# Changes to a minibinder against phosphoglycerate mutase

The target is 2,3-diphosphoglycerate-dependent phosphoglycerate mutase from Pseudomonadota.

Target sequence: MPTRFCLIRHGETAWNAAGRLQGHVDIPLNDVGRAQAKAAARTLATLSFNAIYSSDLARALQTATDASPGLGLDIVATPALRERCLGAFQGLTHAEAQARYPSDYARFRAREPDHAPPGGESLHDFSARIEAAFTSAADQRRGETVLVVTHGGVLDVLRRLATGQGLQAKRDFPLLNAALNWIERRDGRWLLLSWGETAHLEAARDEVFDAMADRTDAS

Starting binder sequence: QEERESFEEALKKLGGNISPEKLANALAALLAIIDFSPEDWEALIQIAKALEPADKRGGRKVDPKQIKALDEFFKKNPEAQEELIDFLQDN

Modelled complex:
């Protein structure tokens, strides 16, 4: 019995918009991020889920809360689904991190698996945490479909698990805020089903336009 | 070999409306990390300066002229385009 996961990267934050590395810093959604989460809710309400998991960081939990009101399920928040801890890089832009920690930043950009930003997680330890969390969830939820709201780094690891791409390879797939991404655990293997679904975000823009037209008539 | 995705197409896949601030910060990262020729470095600096925010005016869109200028730049520097797209997503 396979376990299916619908994965969502949290909505936009002010630090996403500013290009600042977040890691474990608890930055909440901005107005765009809240709108993205509400747009996802309409599509998610047309689907059937057995459970909802979320990172316990505010940006993920706020996204899960705003995206799931029609699902009738409690959200299980857990630190196991947090973004990679980026230690001393947290709060910095990429240029700032390179300027302040040039050697550590070069190794971070190279995706060296055993290197960690000062006070952060190595890519190896991060990926092991994520694989363990999702393998455990899959074993507990055989035959079920699970919604998971989490972070870009977590999606990166899971996409690589599902396709067999190594940790050090350059990313060639998107990590879009509030897009839907689908993977499955089947017969001890991770499988990619679909990645980067954004139709709900486009539909929300069209509906805002229609609502503005109706409002003009009502005034 | 394979056809390159234009910068405009790559941006559309990111959800379309990248703020000038986000793009300027990603370009700053690119300039800090990649060793460009003096000509290319100056070209990117001028594009990045042109992105200086109208952030207090409520404008949230990058001028299409700047997107086109970047697309022409990335035709010569396709690996730099890949790095910029990473910086736009990786935070």
């Amino acid at each position: 019995m396979p376990t299916r996961f619908c994965l969502i990267r949290h909505g936009e934050t002010a630090w996403n918009a500013a290009g600042r590395l977040q890691g474990h810093v608890d930055i909440p959604l901005n107005d765009v991020g809240r709108a993205q989460a509400k747009a996802a809710a309409r599509t998610l309400a047309t689907l059937s889920f057995n459970a909802i998991y979320s990172s316990d960081l505010a940006r993920a939990l706020q996204t899960a809360t705003d995206a799931s009101p029609g699902l009738g399920l409690d959200i299980v928040a857990t630190p196991a689904l947090r973004e990679r801890c980026l230690g001393a890089f947290q709060g910095l832009t990429h240029a700032e991190a390179q300027a302040r920690y040039p050697s550590d930043y070069a190794r971070f950009r190279a995706r060296e698996p055993d290197h960690a930003p000062p006070g952060g997680e190595s890519l190896h330890d991060f990926s092991a945490r994520i694989e363990a969390a999702f393998t455990s969830a899959a074993d507990q939820r055989r035959g079920e479909t699970v919604l998971v709201v989490t972070h870009g780094g977590v999606l990166d690891v899971l996409r690589r698990l599902a396709t067999g791409q190594g940790l050090q390879a350059k990313r060639d797939f998107p990590l879009l805020n509030a897009a839907l991404n689908w993977i499955e655990r089947r017969d001890g293997r991770w499988l990619l089903l679909s990645w980067g679904e954004t139709a709900h975000l486009e539909a929300a823009r069209d509906e805002v336009f229609d609502a503005m037209a109706d409002r003009t008539d009502a005034s | 070999q394979e056809e390159r995705e234009s910068f405009e197409e790559a941006l559309k896949k990111l959800g379309g409306n990248i703020s000038p601030e986000k793009l300027a910060n990603a370009l700053a990262a690119l300039l800090a990390i990649i060793d460009f020729s003096p000509e290319d470095w100056e070209a990117l600096i001028q594009i990045a300066k042109a992105l200086e925010p109208a952030d207090k005016r409520g404008g949230r869109k990058v001028d299409p002229k700047q997107i086109k200028a970047l697309d022409e730049f990335f035709k010569k520097n396709p690996e730099a385009q890949e790095e910029l797209i990473d910086f736009l997503q990786d935070n």

All structures and outcomes here come from a structural model: they are plausible predictions, untested by experiment.

## Trial 1: I33->L + F87->N

With I33->L + F87->N, the modelled interface deteriorated sharply from the starting design, which remained the reference. In helix 2, I33 had rested against target Y105; in helix 5, F87 had covered target H94 and R109. The variant could not be placed reliably. Small, polar asparagine may have been a poor substitute for the ring.

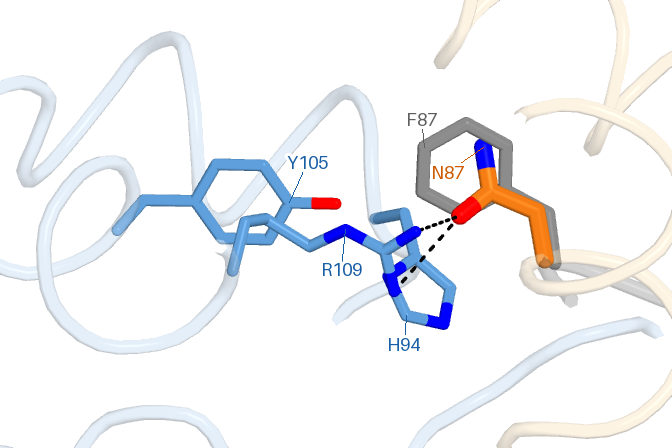
F87->N near target H94, Y105 and R109, with the old side chain gray, the new one orange and target residues blue. Throughout, dashed lines are the polar contacts of just the one model drawn; the description keeps to bonds found in a majority of the models.

## Trial 2: I33->L + E83->P

I33->L + E83->P gave a poorer predicted binder. Leucine lost target Y105, only grazing Q98 and R109. Proline, which tends to disrupt helices, removed E83's salt bridges from helix 5 to target R109 and K170. Binder D86 also lost its bridge to target R171.

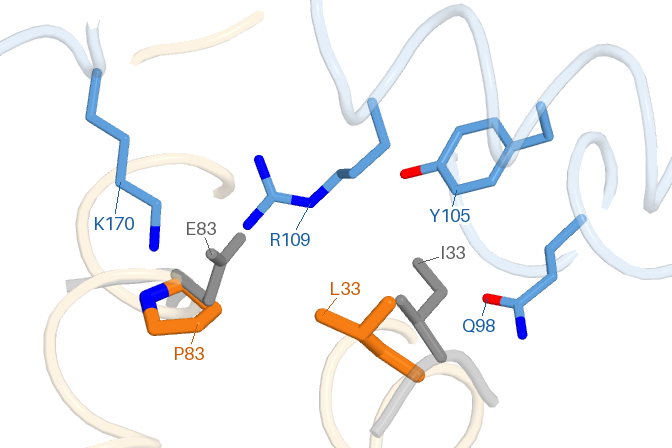
I33->L and E83->P with target Q98, Y105, R109 and K170.

## Trial 3: E21->H + A32->V

E21->H + A32->V, both in helix 2, was expected to be a weaker binder. E21 had leaned on target A18, whereas histidine only brushed A17 and A18. Valine kept alanine's contact with target A95, though its branched side chain generally suits helices less well.

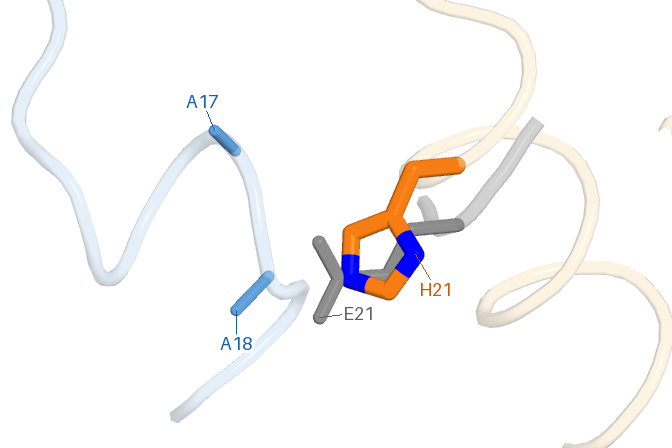
E21->H beside target A17 and A18.

## Trial 4: S19->I + Q89->M

S19->I + Q89->M was predicted to destabilize the complex greatly. Isoleucine drew loop position 19 into fuller contact with target A17. In helix 5, however, Q89 had hydrogen-bonded to target R9 and the L175 backbone, and methionine kept neither bond. The binder's terminal D90 and N91 also lost hydrogen bonds, suggesting a loosened tail.

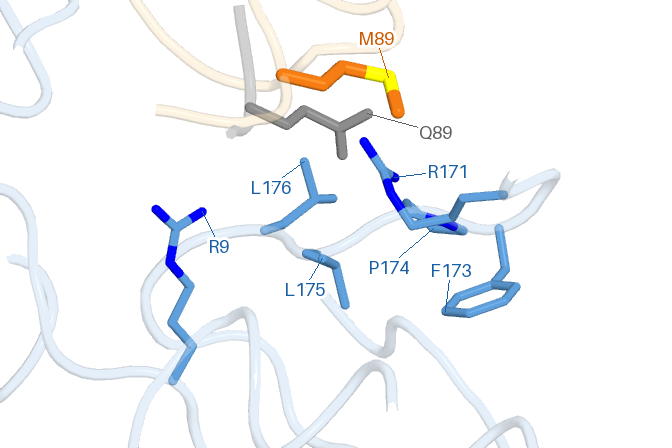
Q89->M among target R9, R171, F173, P174, L175 and L176.

## Trial 5: A32->L + F87->Q

A32->L + F87->Q made a much poorer predicted binder. With no dependable placement, the original contacts with target A95, H94 and R109 could not be followed. A polar amide at 87 had again accompanied a steep decline, although leucine may have contributed.

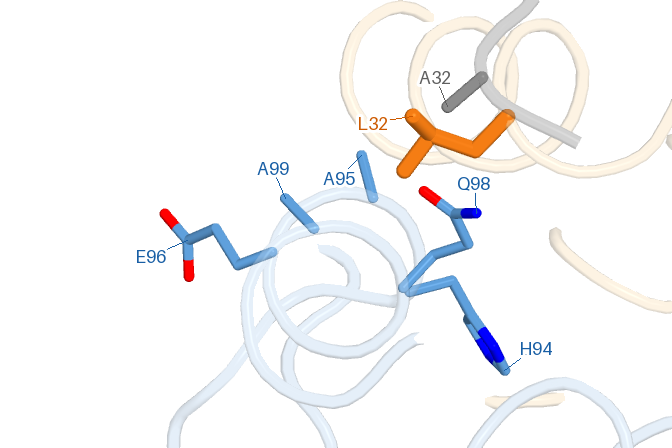
A32->L laid onto the earlier design's pose, near target H94, A95, Q98 and A99.

## Trial 6: E21->L + A29->L

The modelled interface deteriorated severely with E21->L + A29->L. In helix 2, E21 had met target A18, and A29 had lain just within reach of target H94 and A95. No convincing arrangement emerged; perhaps leucine was too bulky at 29.

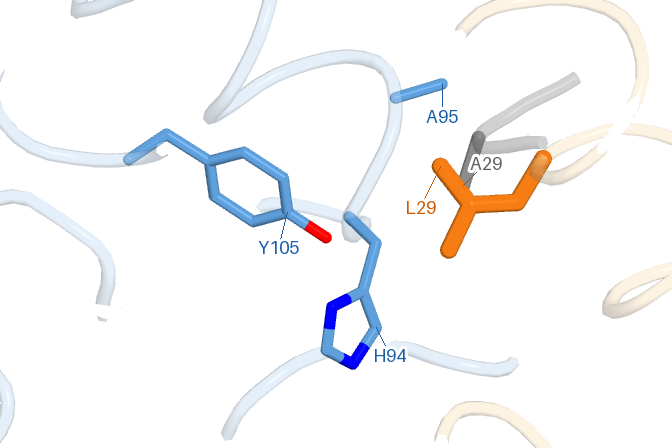
A29->L near target H94, A95 and Y105.

## Trial 7: E3->H + A32->M

E3->H + A32->M was expected to bind more weakly. Position 3, near the binder's N-terminus, had no lasting target contact in either form. Methionine extended alanine's contact with target A95 to Q98 and A99, so the contacts did not explain the decline.

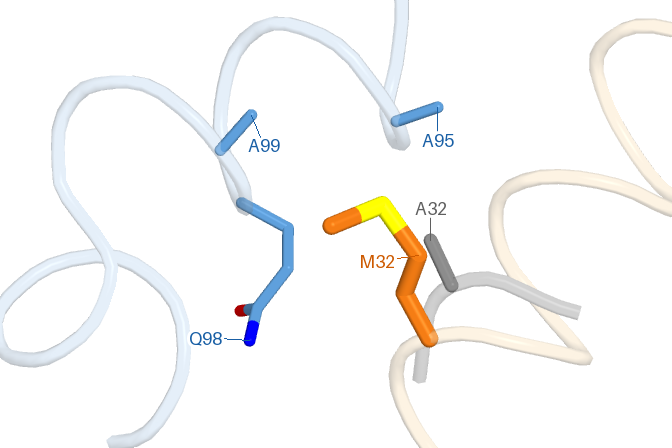
A32->M beside target A95, Q98 and A99.

## Trial 8: E21->H + A32->S

E21->H + A32->S was predicted to destabilize the complex. Histidine retained target A18 and serine retained target A95, leaving no obvious cause. Serine's low helix preference might have mattered, as might the loss of glutamate's charge.

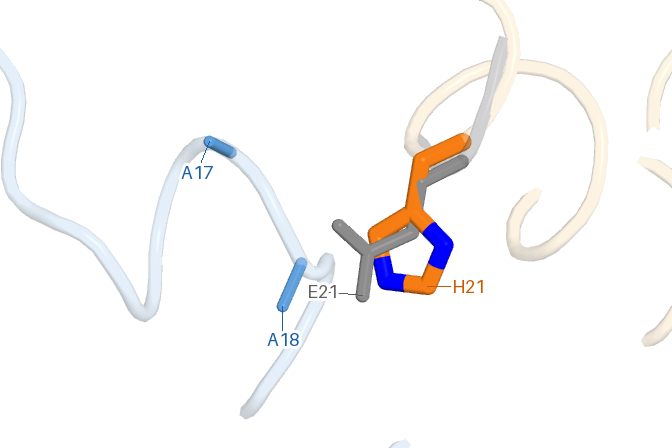
E21->H with target A17 and A18.

## Trial 9: Q89->F + N91->L

Q89->F + N91->L yielded a poorer predicted binder. Phenylalanine exchanged glutamine's hydrogen bonds for packing against target R171, F173 and P174. At the C-terminus, leucine could not reproduce asparagine's bonds to the target W15 and N16 backbone, and the bond to Q22 also went. The binder shifted, suggesting that nonpolar bulk could not replace these polar anchors.

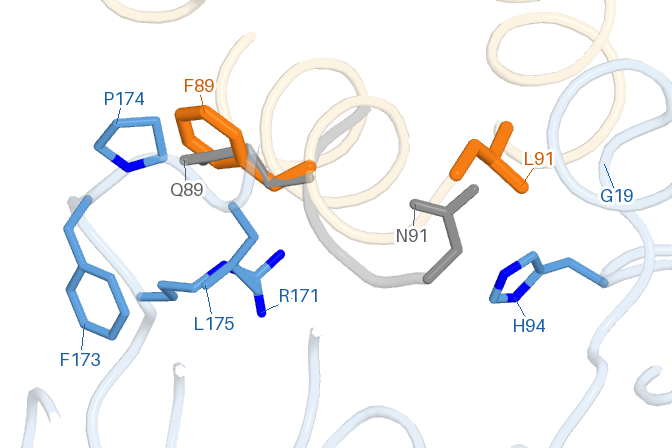
Q89->F and N91->L near target G19, H94, R171, F173 and P174, with the old binder laid onto the new pose.

## Trial 10: P53->A + G59->K

P53->A + G59->K was predicted to stabilize the complex and became the reference. Neither position, in helix 3 and a nearby loop, held a steady target contact before or after. Elsewhere, binder K22 gained a salt bridge to target E12, and binder E21 and N25 engaged target A17, while the tail lost some hydrogen bonds. The benefit was presumably indirect, perhaps through local backbone shape.

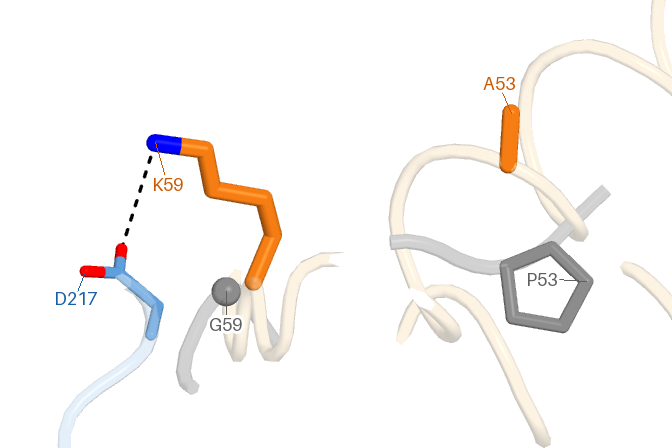
P53->A and G59->K with target D217.

## Trial 11: S19->T + F87->I

The modelled interface improved with S19->T + F87->I, and both changes were carried forward. Serine had only skimmed target M212; threonine, offering both a methyl and a hydroxyl, nestled against target A17 and hydrogen-bonded to its backbone. Isoleucine kept target H94 but released R109, suggesting that 87 needed hydrophobic character more than a ring. The binder shifted, bringing its E21 and K22 against target A18.

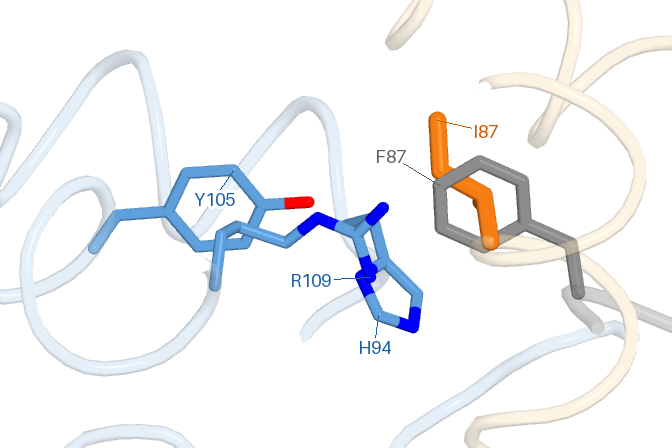
F87->I beside target H94, Y105 and R109.

## Trial 12: N25->Q + R60->A

N25->Q + R60->A was expected to be a far weaker binder. In helix 2, the longer glutamine traded asparagine's hydrogen bond with the target A18 backbone for one with T93. Loop residue R60 had bonded to target A211 and D214 and lain against M212; alanine held none of these. Either loss could have been costly.

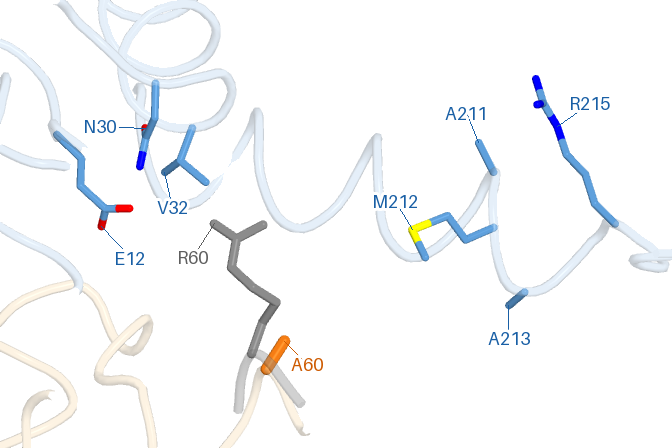
R60->A near target E12, A211, M212, A213 and R215.

## Trial 13: R60->K + E83->A

R60->K + E83->A was predicted to destabilize the complex. Lysine preserved arginine's charge but none of its steady contacts, hinting that the guanidinium group mattered. Alanine at 83 also gave up the salt bridge to target R109.

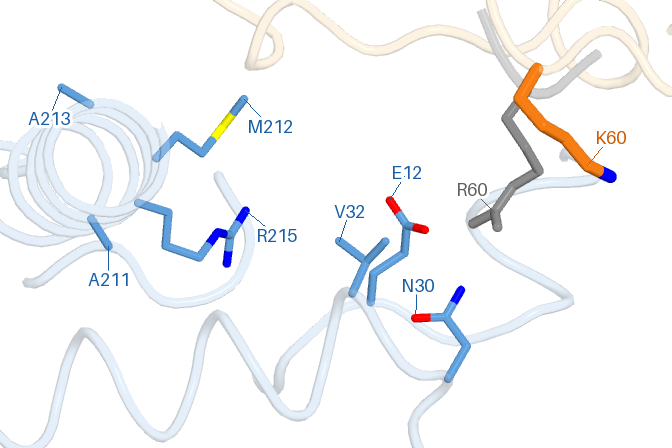
R60->K near target E12, A211, M212, A213 and R215.

## Trial 14: A28->G + D55->Q

A28->G + D55->Q produced a poorer predicted binder. Position 28 stayed in faint contact with target A95, though glycine may have loosened helix 2. In helix 3, neutral glutamine lost aspartate's salt bridge and hydrogen bond to target R215. Binder residues 58 to 60 also lost bonds to target D214 and R215.

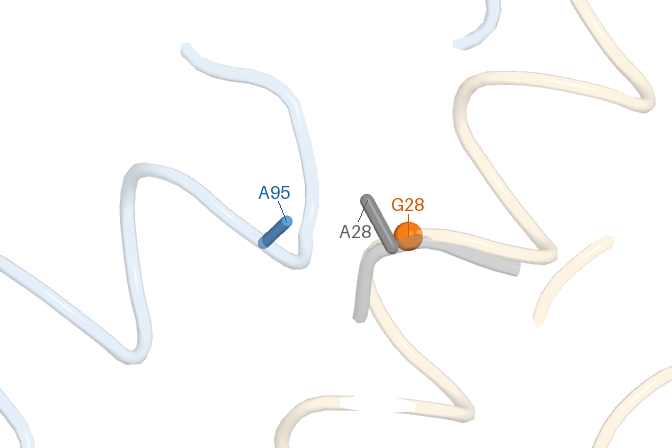
A28->G beside target A95.

## Trial 15: K13->M + A32->M

K13->M + A32->M was expected to be a stronger binder and became the reference. Position 13, in helix 1, still only grazed target P174 and L176. Alanine at 32 had by now met target Q98, and flexible methionine spanned A95, Q98 and A99. The same contacts had accompanied a decline in trial 7, so their value may have depended on the other changes present.

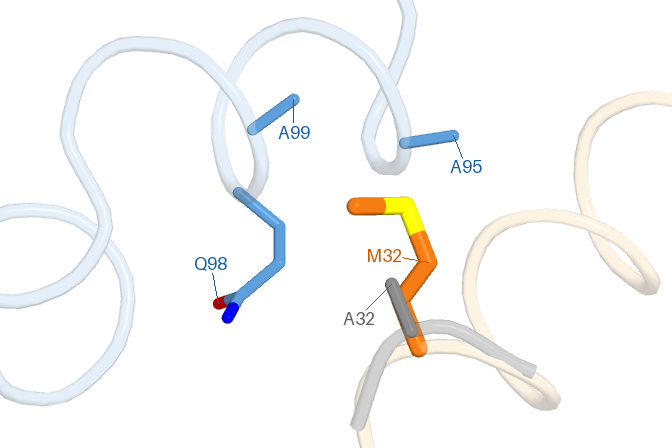
A32->M with target A95, Q98 and A99.

## Trial 16: I33->M + N91->G

Under I33->M + N91->G, the modelled interface deteriorated. Like leucine earlier, methionine lost target Y105, suggesting that isoleucine's shape mattered. Glycine surrendered asparagine's hydrogen bonds to target W15, N16 and Q22 and its packing with G19 and L21.

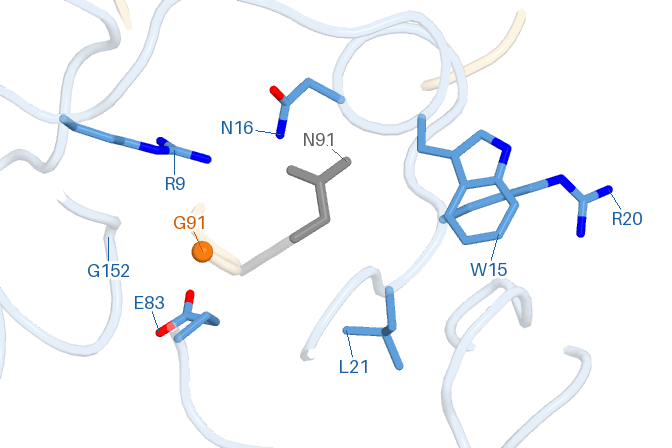
N91->G among target R9, W15, N16, R20 and L21.

## Trial 17: A26->N + L84->I

A26->N + L84->I was a poorer predicted binder. Neither original residue, in helices 2 and 5, had steadily contacted the target, and only the new asparagine brushed it, at G19 and H94. Binder D90 gained salt bridges to target R109 and R171, but binder Q89 and D90 lost hydrogen bonds to target F173 and H94. Altered packing within the binder may have disturbed the tail.

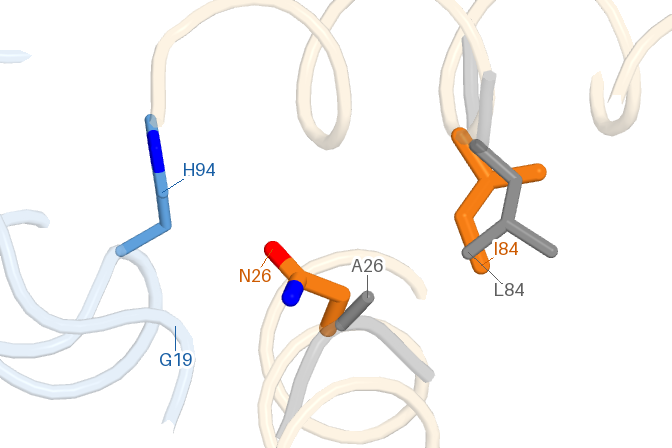
A26->N and L84->I with target G19 and H94.

## Trial 18: N17->L + K61->A

N17->L + K61->A was predicted to destabilize the complex substantially. Both positions lay in binder loops. Position 17 moved from target F209 to M212, and 61 swapped a glancing contact with target D210 for one with M212. These small differences did not explain so large a decline.

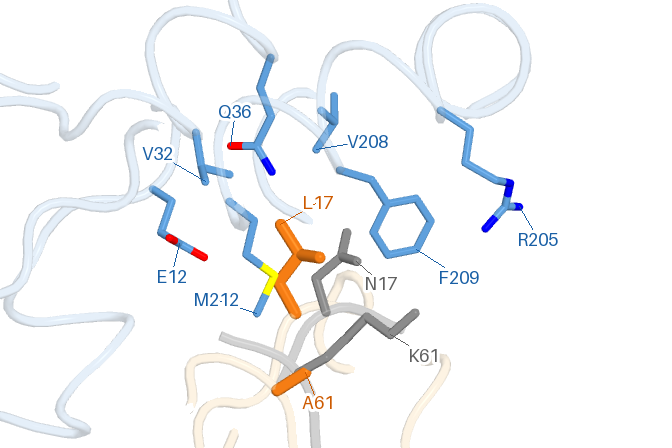
N17->L and K61->A near target V208, F209 and M212.

## What the predictions favor

The best design was the reference from trial 15, carrying K13->M + S19->T + A32->M + P53->A + G59->K + F87->I. It was expected to be a much stronger binder than the start, with a confidently modelled interface.

Final binder sequence: QEERESFEEALKMLGGNITPEKLANALAALLMIIDFSPEDWEALIQIAKALEAADKRGKRKVDPKQIKALDEFFKKNPEAQEELIDILQDN

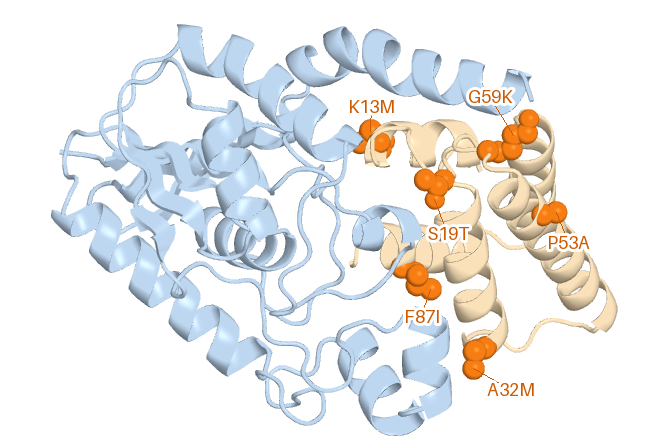
The final complex, with the target pale blue, the binder pale orange and side chains differing from the start as orange spheres.

Because changes came in pairs, individual preferences remain inferences. Against target A17 to G19, the predictions favored threonine at binder 19 and asparagine at 25 to bond with the backbone, supported by the packing of binder E21 and K22. Along target H94 to Y105, they favored nonpolar side chains of the binder: a small alanine at 29, isoleucine at 33 and 87, and, in the final context, methionine at 32.

The basic target residues R109, K170 and R171 suited acidic partners, supplied by binder E82, E83 and D86. The binder's Q89, D90 and N91 provided hydrogen bonds to target F173, H94, W15, N16 and Q22, while its N17 and R60 met target F209 and M212.

The predictions argued against polar amides at binder 87, bulk at 29, removing the acids at 55 or 83, and replacing the amides at 89 or 91 with nonpolar residues. Even conservative substitutions at binder I33 and R60 lost their contacts and accompanied weaker predicted binding.